# Reading a minibinder's interface with FliW

The starting design is an 88-residue minibinder, a helix followed by five strands. It lays its strands against hydrophobic side chains of the target, the flagellar assembly factor FliW from Treponema sp., with salt bridges around the edges.

Target sequence: MSEQSEIFEKKLLIEKGLLGFETITNYSLTHADLEPFMWLKAEGEKNLAFLVVDPFILFSDYEIDVDDNSLSEIDIKNPSDVVVLTILTVSKTGEEPTANLQGPVIVNKNNNKAIQVVLSDPRWMTKHSITNQLETRGA

Starting binder: MSSSSSREERRRRRRRLAERAARILRRAGYDVEVAENPSFLPRPNGNFIILLPLPDDRVAIAYLDEDGRLQVVVLDLETGESERVRVR

The two are predicted to dock like this:
């Protein structure tokens, strides 16, 4: 379920942090006037921000299987509580942007707690191509 | 699936927007080059966001707004801070 309008301009608590940034737990999720893309910004840390998107908007065959322990850590009670974000890498050197489909951020839209998980499905890569797949779908 | 001419038309559209953005950026003093196939992010409405790398860990973001006007924003990739570039 993609509910970008329901979490626009929200504060998120990522208690275990993001991979590589585990000590930073308070983020803001801000609409960037670039719908459907958003900014996930570390609060109190001016040098850390990530461009994110609901991956189901870009990758129609994407599917996730999140373990029950991860869901319980952020108090997910129903599948409808879930919003999924993937972190994009924008190249400094002009290469195509990529999406981390292996490591999505799972958000409970009711309490704004989130956790980054690592999926075991080998189809999903940490630097997944965005543009090659979307050219065949008329983006 | 898209035919090769449809893909080429979309690529040309993206390149034209990138070249327009680059001219605006150069007038504003930015050192920017446009690749043959500029990087982009697709949008569900069929539009796209052009990404043009800039020196010092920045990227220019160029897109057409709801009124069809070109907007150009310079983004610092480390801070997420942005600055809109005046188009006039």
């Amino acid at each position: 379920m993609s509910e970008q309008s329901e979490i626009f301009e929200k504060k998120l608590l990522i208690e275990k942090g993001l991979l590589g940034f585990e000590t930073i737990t308070n983020y803001s999720l801000t609409h960037a006037d670039l719908e459907p893309f958003m900014w996930l910004k570390a609060e109190g840390e001016k040098n850390l921000a990530f461009l994110v998107v609901d991956p189901f908007i870009l990758f129609s065959d994407y599917e996730i299987d999140v373990d029950d322990n991860s869901l319980s850590e952020i108090d997910i009670k129903n599948p409808s509580d879930v919003v999924v974000l993937t972190i994009l890498t924008v190249s400094k050197t002009g290469e195509e942007p990529t999406a981390n489909l292996q490591g999505p951020v799972i958000v409970n839209k009711n309490n704004n707690k989130a956790i980054q998980v690592v999926l075991s499905d080998p189809r999903w890569m940490t630097k997944h191509s965005i543009t090659n797949q979307l050219e065949t779908r008329g983006a | 699936m898209s035919s090769s001419s449809s893909r080429e038309e979309r690529r040309r559209r993206r390149r034209r927007l990138a070249e327009r953005a680059a001219r605006i950026l150069r007038r504003a003093g930015y050192d920017v080059e446009v690749a043959e196939n500029p990087s982009f992010l697709p949008r569900p409405n069929g539009n796209f966001i052009i990404l043009l790398p800039l020196p010092d860990d920045r990227v220019a973001i160029a897109y057409l707004d709801e009124d069809g006007r070109l907007q150009v924003v310079v983004l610092d990739l480390e801070t997420g801070e942005s600055e809109r570039v005046r188009v006039r």

All structures and binding changes here come from computer prediction, with nothing measured in a laboratory. Each variant is compared with the baseline, the best design so far, and every mutation is in the binder.

## The strands and their loops

What does G46->L do? This strand 2 glycine only grazes target A139.

Prediction: Computed binding goes down sharply, and the model finds no reliable pose. So faint a contact explains little; the fold may need glycine's small size or flexibility.

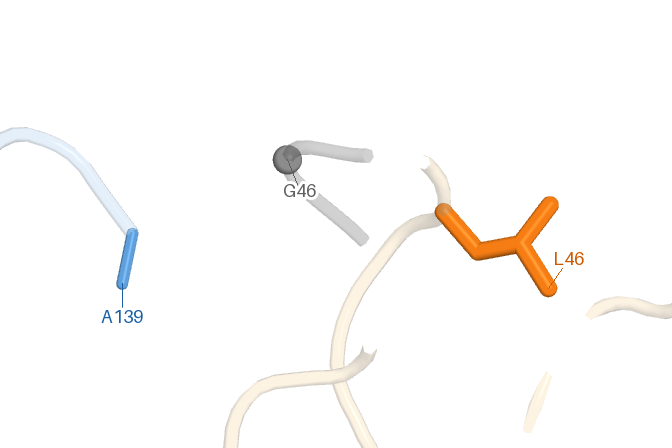
G46->L near target A139, with the old side chain gray, the new one orange and target residues blue. Throughout, dashed lines are the polar contacts of just the one model drawn; only those that persist from model to model count as bonds in the text.

R43 hydrogen-bonds to the backbone of target E35, and V59 rests on target V90. How do R43->Y and V59->Y fare together?

Prediction: The pair is predicted to impair binding. Y43 lies against target P36 and Y59 still meets V90, but binder S39 loses its bond to target G94, and binder D57 its packing on target K92. The rings may nudge these loops apart.

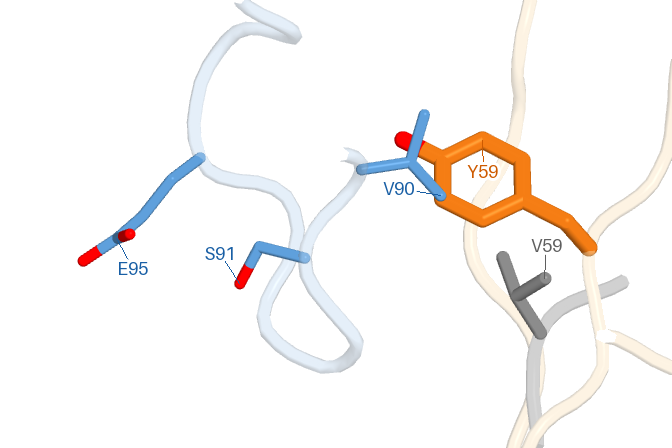
V59->Y beside target V90, S91 and E95.

In strand 1, L41 sits against target F37 and P97, and P42 against target I130 and L134. What follows from L41->P with P42->K?

Prediction: Affinity is predicted to be far lower, with no dependable pose. Proline restricts the backbone and lysine brings charge to a greasy surface, so either could be responsible.

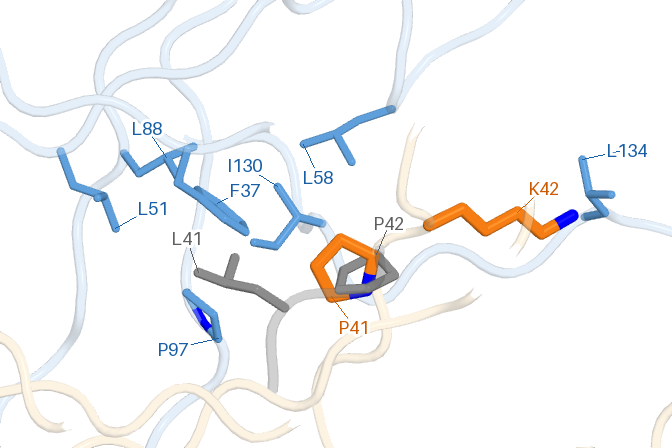
L41->P and P42->K among target F37, P97, I130 and L134.

The loop residue L77 leans on target V90. What about L77->K?

Prediction: This is a much poorer predicted binder, and its placement is uncertain. Lysine's charge probably suits valine badly and may repel nearby target K92.

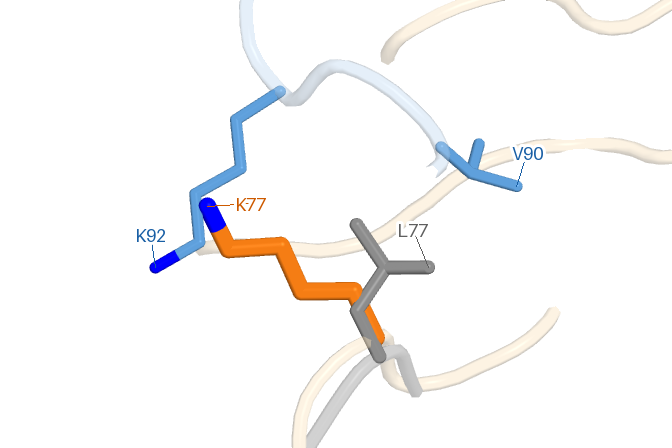
L77->K near target V90 and K92.

P44 nestles against target P36 and I57. What is the effect of P44->D?

Prediction: The mutation is predicted to be harmful. D44 makes no lasting contact, although binder G80 gains a backbone hydrogen bond to target K41. Aspartate likely replaces a rigid, nonpolar ring poorly.

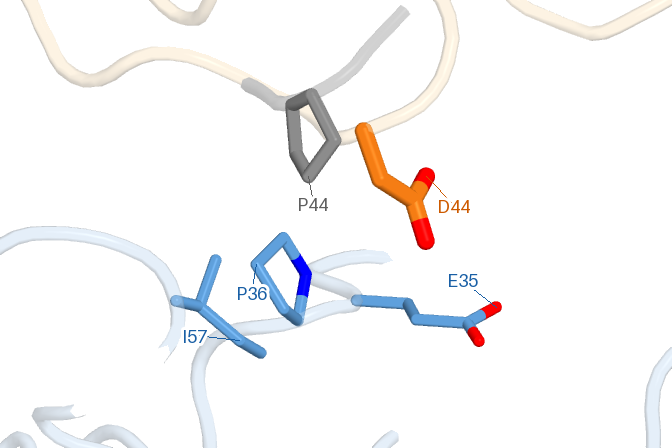
P44->D by target E35, P36 and I57.

Consider P53->K, Y63->F, L75->S and R84->M. The old residues meet target G94, L34, W39 and D33 respectively, the last through a salt bridge. Where does this leave binding?

Prediction: Computed binding falls steeply, and no convincing pose emerges. Losing the salt bridge or the leucine against tryptophan could contribute, but the effects cannot be separated.

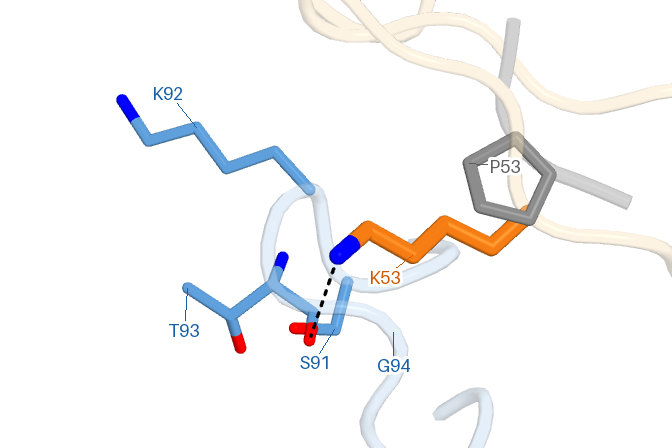
P53->K beside the target loop from S91 to G94.

## Around strand 1

S39 hydrogen-bonds to the backbone of target G94 and E95. What does S39->A do alone?

Prediction: Predicted affinity is much lower, and the pose is unresolved. Alanine lacks the hydroxyl, which may help hold this particular baseline in place.

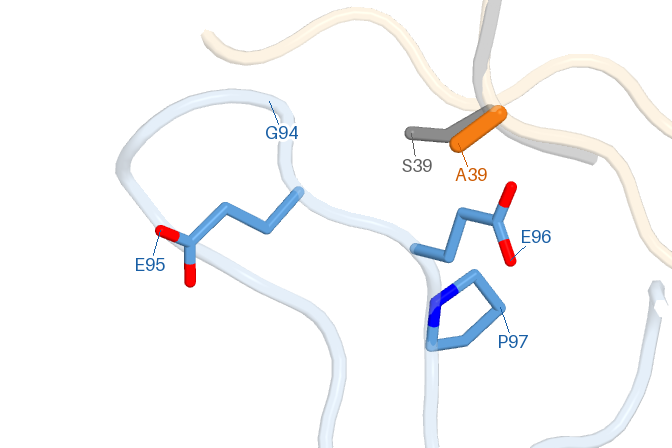
S39->A facing target G94, E95, E96 and P97.

R10 forms a salt bridge with target E135, F40 covers target T131, I61 contacts target L34, and G80 brushes target K41 and A49. How do R10->K, F40->I, I61->S and G80->N work together?

Prediction: They are predicted to impair binding severely, leaving no trustworthy pose. Thinner hydrophobic packing and crowding at the glycine are both possible causes.

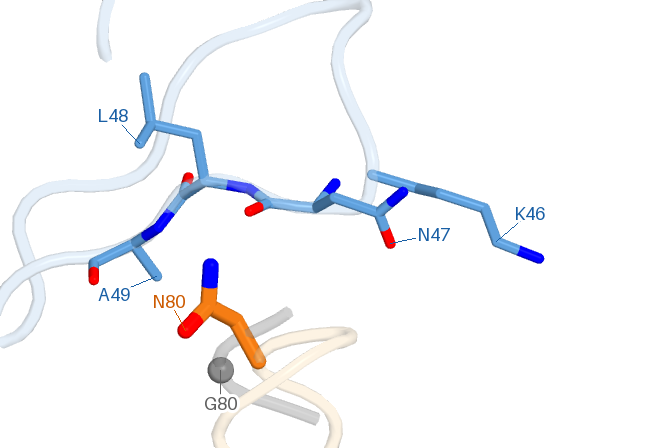
G80->N near target K46, N47, L48 and A49.

F40 lies on target T131 and L75 on target W39. What happens with F40->D and L75->Q?

Prediction: The variant is a far poorer predicted binder, without a settled pose. Both nonpolar contacts turn polar, and aspartate may also repel target E135.

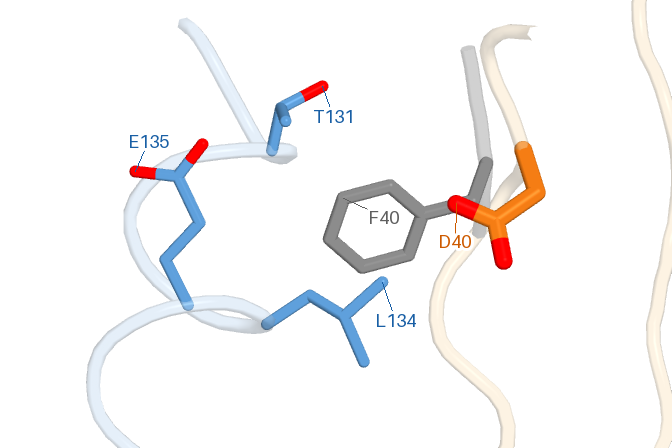
F40->D beside target T131, L134 and E135.

What comes of L41->R, at the leucine that touches target F37 and P97?

Prediction: Computed binding drops a long way, and the binder cannot be placed reliably. This single mutation suggests that the hydrophobic pocket accepts charge poorly.

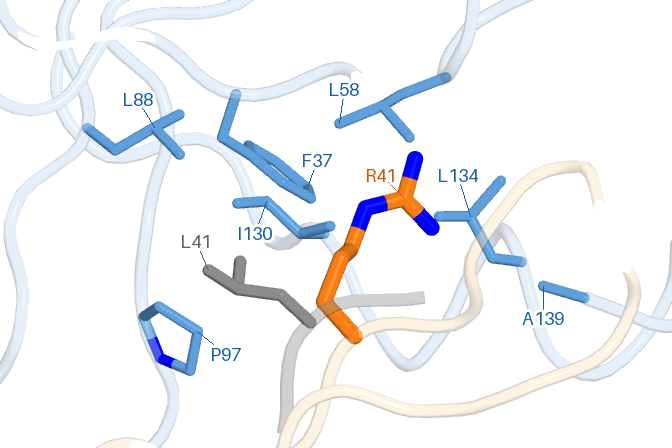
L41->R among target F37, L58, L88, P97 and I130.

And what of S39->A with L41->I? The serine bonds to the backbone of target G94 and E95, while the leucine meets target F37 and P97.

Prediction: Predicted affinity is lower, though by less than with S39->A alone. The pose is again doubtful, so this is weak evidence about isoleucine's fit.

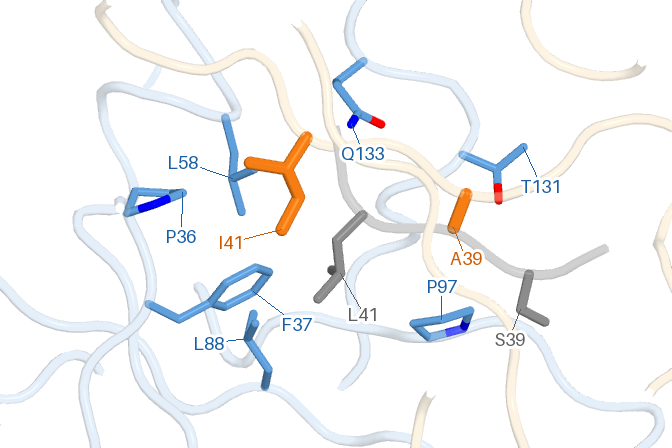
S39->A and L41->I, with target F37, L58, P97 and T131.

## The sheet face and its borders

In strand 2, I49 touches target L34 and F37. Does I49->L make a difference?

Prediction: It is predicted to improve binding, and the variant becomes the baseline. L49 keeps only the F37 contact, so the contacts do not explain the gain. Leucine's different branching may simply fit more comfortably.

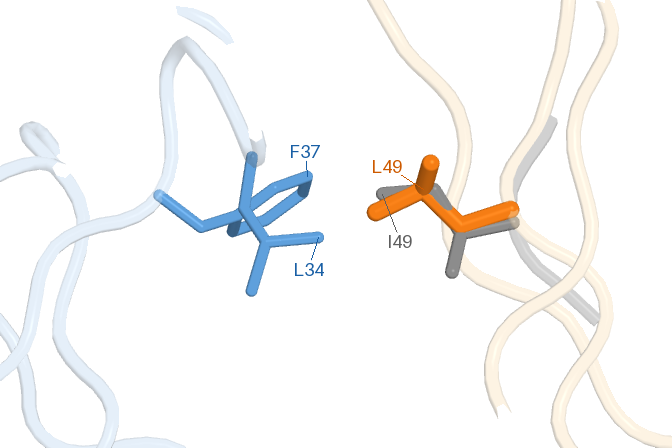
I49->L beside target L34 and F37.

Take S39->Y, R43->V, P55->G and L75->V. S39 and R43 bond to the target backbone at G94 and E95 and at E35, P55 has no regular partner, and L75 now touches target L34 and W39. What results?

Prediction: The set is predicted to be very harmful. Y39 spreads over target G94 to P97 and bonds to E96's backbone, V43 meets target P36 and F37, G55 skims target K92, and binder L51 reaches target V90. V75 keeps only W39. Shortening that leucine or loosening the backbone with glycine may outweigh the added contacts.

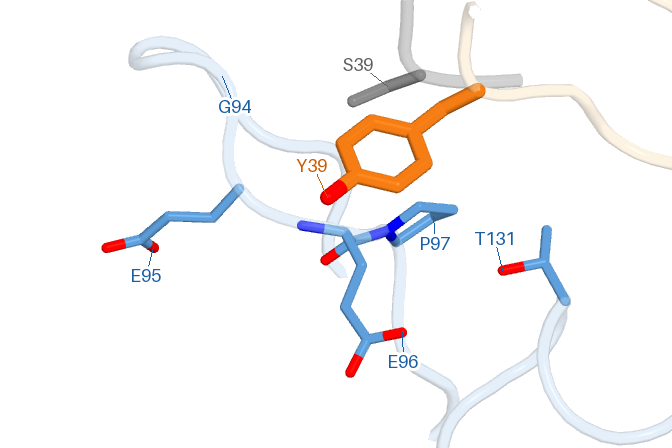
S39->Y along target G94, E95, E96 and P97.

How about S2->L, S39->A, F40->Y and E78->A? S2 is clear of the target, S39 bonds to the backbone of target G94 and E95, and F40 covers target T131. E78 touches target N47 and pairs its backbone with target L48 and A49.

Prediction: Computed binding goes up, and all four mutations enter the baseline. Y40 keeps T131 and adds a hydrogen bond to target E135, which also gains a salt bridge from binder R11. A78 preserves the old contacts, L2 stays clear, and A39 only grazes its target loop, so the serine's bonds are dispensable here. Tyrosine's hydroxyl is a plausible contributor, but no variant isolates it.

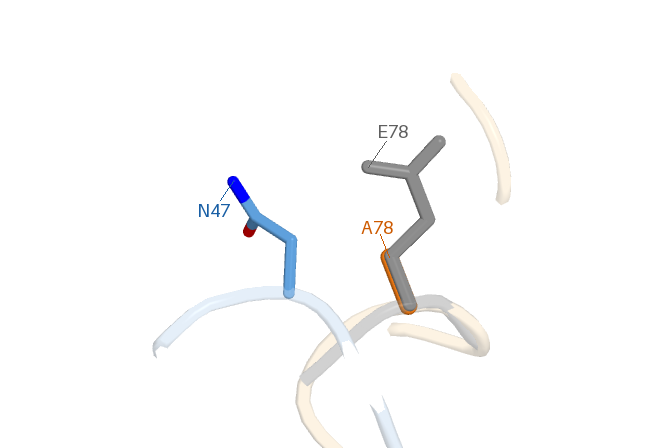
E78->A next to target N47.

R43 still bonds to the backbone of target E35, and T79 rests on target N47. What do R43->L and T79->A bring?

Prediction: This is a better predicted binder, and both mutations are carried forward. L43 lightly touches target L58 and L134, and A79 skims target N47 and its neighbors. Binder Y40 gains a backbone bond to target T131, binder P42 packs there too, and binder S82 bonds to the backbone of target A32. The R11 salt bridge disappears, as do the contacts of binder P44 with target P36 and binder L75 with target L34. The gain may come from the whole interface settling differently.

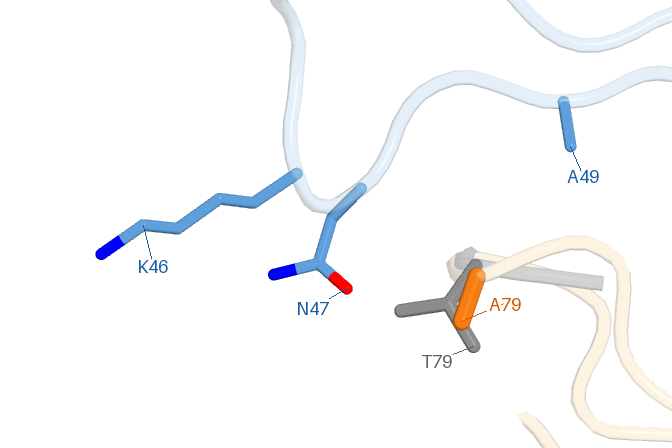
T79->A near target K46, N47 and A49.

## The helix and the interface rim

S3, S4 and D67 make no sustained target contact, and R7 just reaches target E135. What changes with S3->R, S4->G, R7->P and D67->R?

Prediction: The set is predicted to be harmless but no improvement, so the baseline stands. None of the new residues engages the target, which probably explains the tolerance.

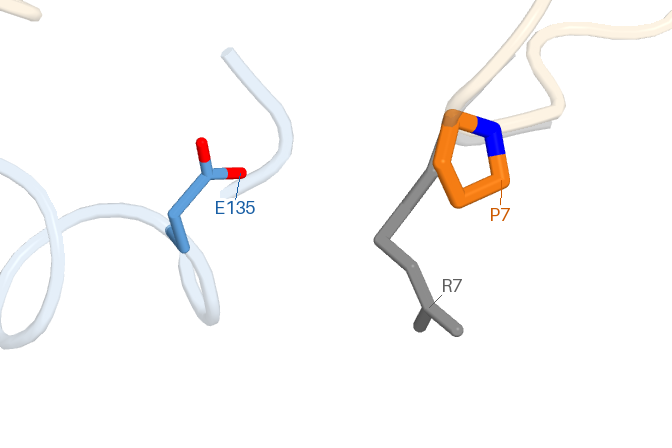
R7->P with target E135.

Y40 bonds to target T131 and E135, L41 contacts target F37, P97 and I130, P44 meets target I57, and S82 bonds to target A32 and W39. What is the outcome of Y40->I, L41->T, P44->Y and S82->V?

Prediction: Predicted affinity is far lower, and no clear pose is found. The hydroxyls at 40 and 82 vanish while position 41 becomes smaller and more polar; any of these could matter, as could the bulk at 44.

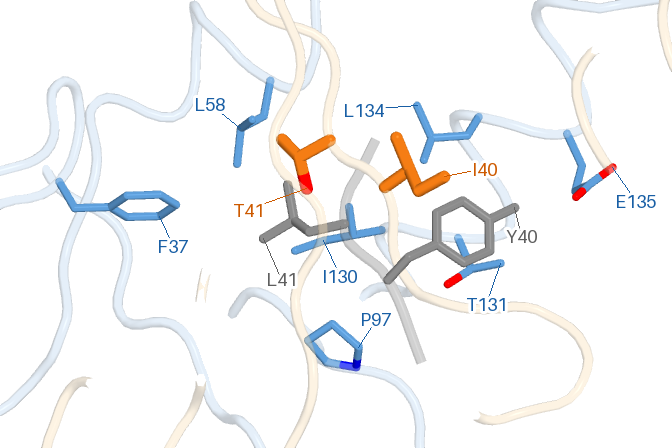
Y40->I and L41->T among target F37, P97, I130, T131 and E135.

I24, in the helix, has no steady target partner. What does I24->V do?

Prediction: Computed binding is essentially unchanged, and the baseline stays. V24 also lies away from the target, and the helix seems to accommodate the smaller side chain.

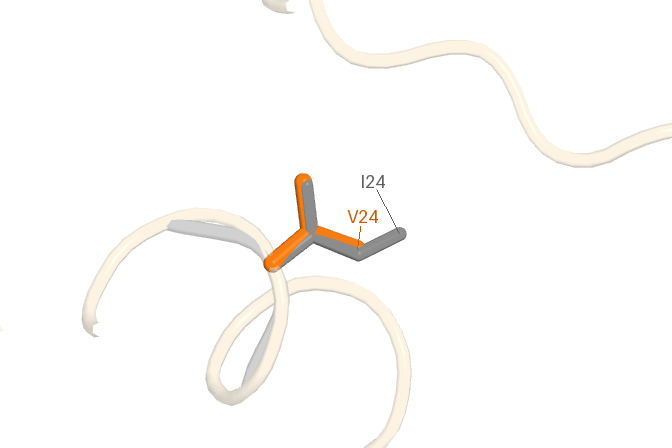
I24->V, with no target residue close enough to draw.

The loop residue A35 likewise lacks a regular contact. How does A35->F fare?

Prediction: Predicted affinity is about the same, and the mutation is not kept. F35 reaches target T93 and G94, but this loop may offer too little hydrophobic surface to reward a ring.

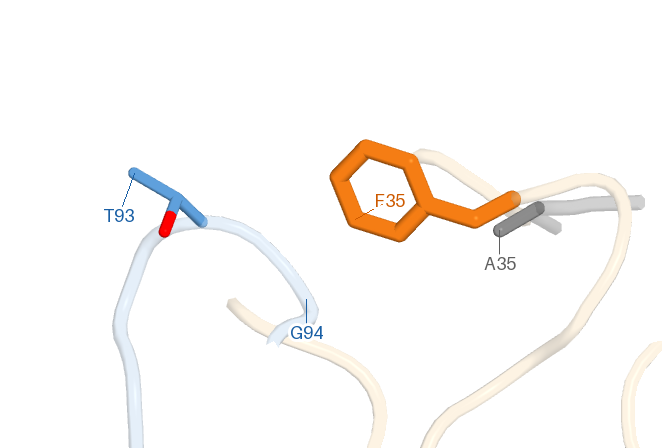
A35->F beside target T93 and G94.

## What FliW wants from a binder

The best design carries S2->L, S39->A, F40->Y, R43->L, I49->L, E78->A and T79->A. It is a far better predicted binder than the start, with a confidently modelled interface.

Final binder: MLSSSSREERRRRRRRLAERAARILRRAGYDVEVAENPAYLPLPNGNFLILLPLPDDRVAIAYLDEDGRLQVVVLDLAAGESERVRVR

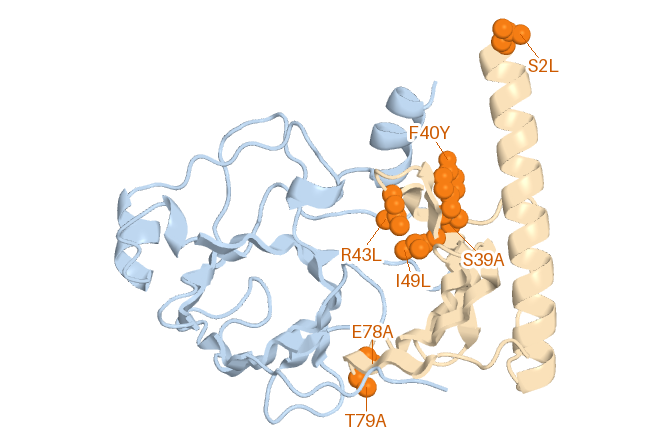
The final complex, with the target pale blue, the binder pale orange and side chains that differ from the start as orange spheres.

The predictions favor a hydrophobic center, with binder L41 against target F37, P97 and I130, and binder L49 against F37. Binder prolines 42 and 44 meet target L134 and I57. The best design also keeps binder L51 and V59 on target V90, I61 and Y63 on target L34, and L75 on target W39, though none of these is tested alone.

Around that center, the favored design uses well-placed polar groups. Binder Y40 bonds to target T131 and E135, S82 to target A32 and W39, and D57 and R84 form salt bridges with target K92 and D33. Binder A78 and G80 bond through their backbones, so small residues suffice there.

The predictions argue against a positive charge at binder positions 41 and 77, aspartate at 44 and leucine in place of G46. Alanine at 39 depends on its setting, and is predicted to be harmful when introduced alone into the starting design. Mutations away from the interface change predicted binding little, and extra contacts alone do not promise a gain.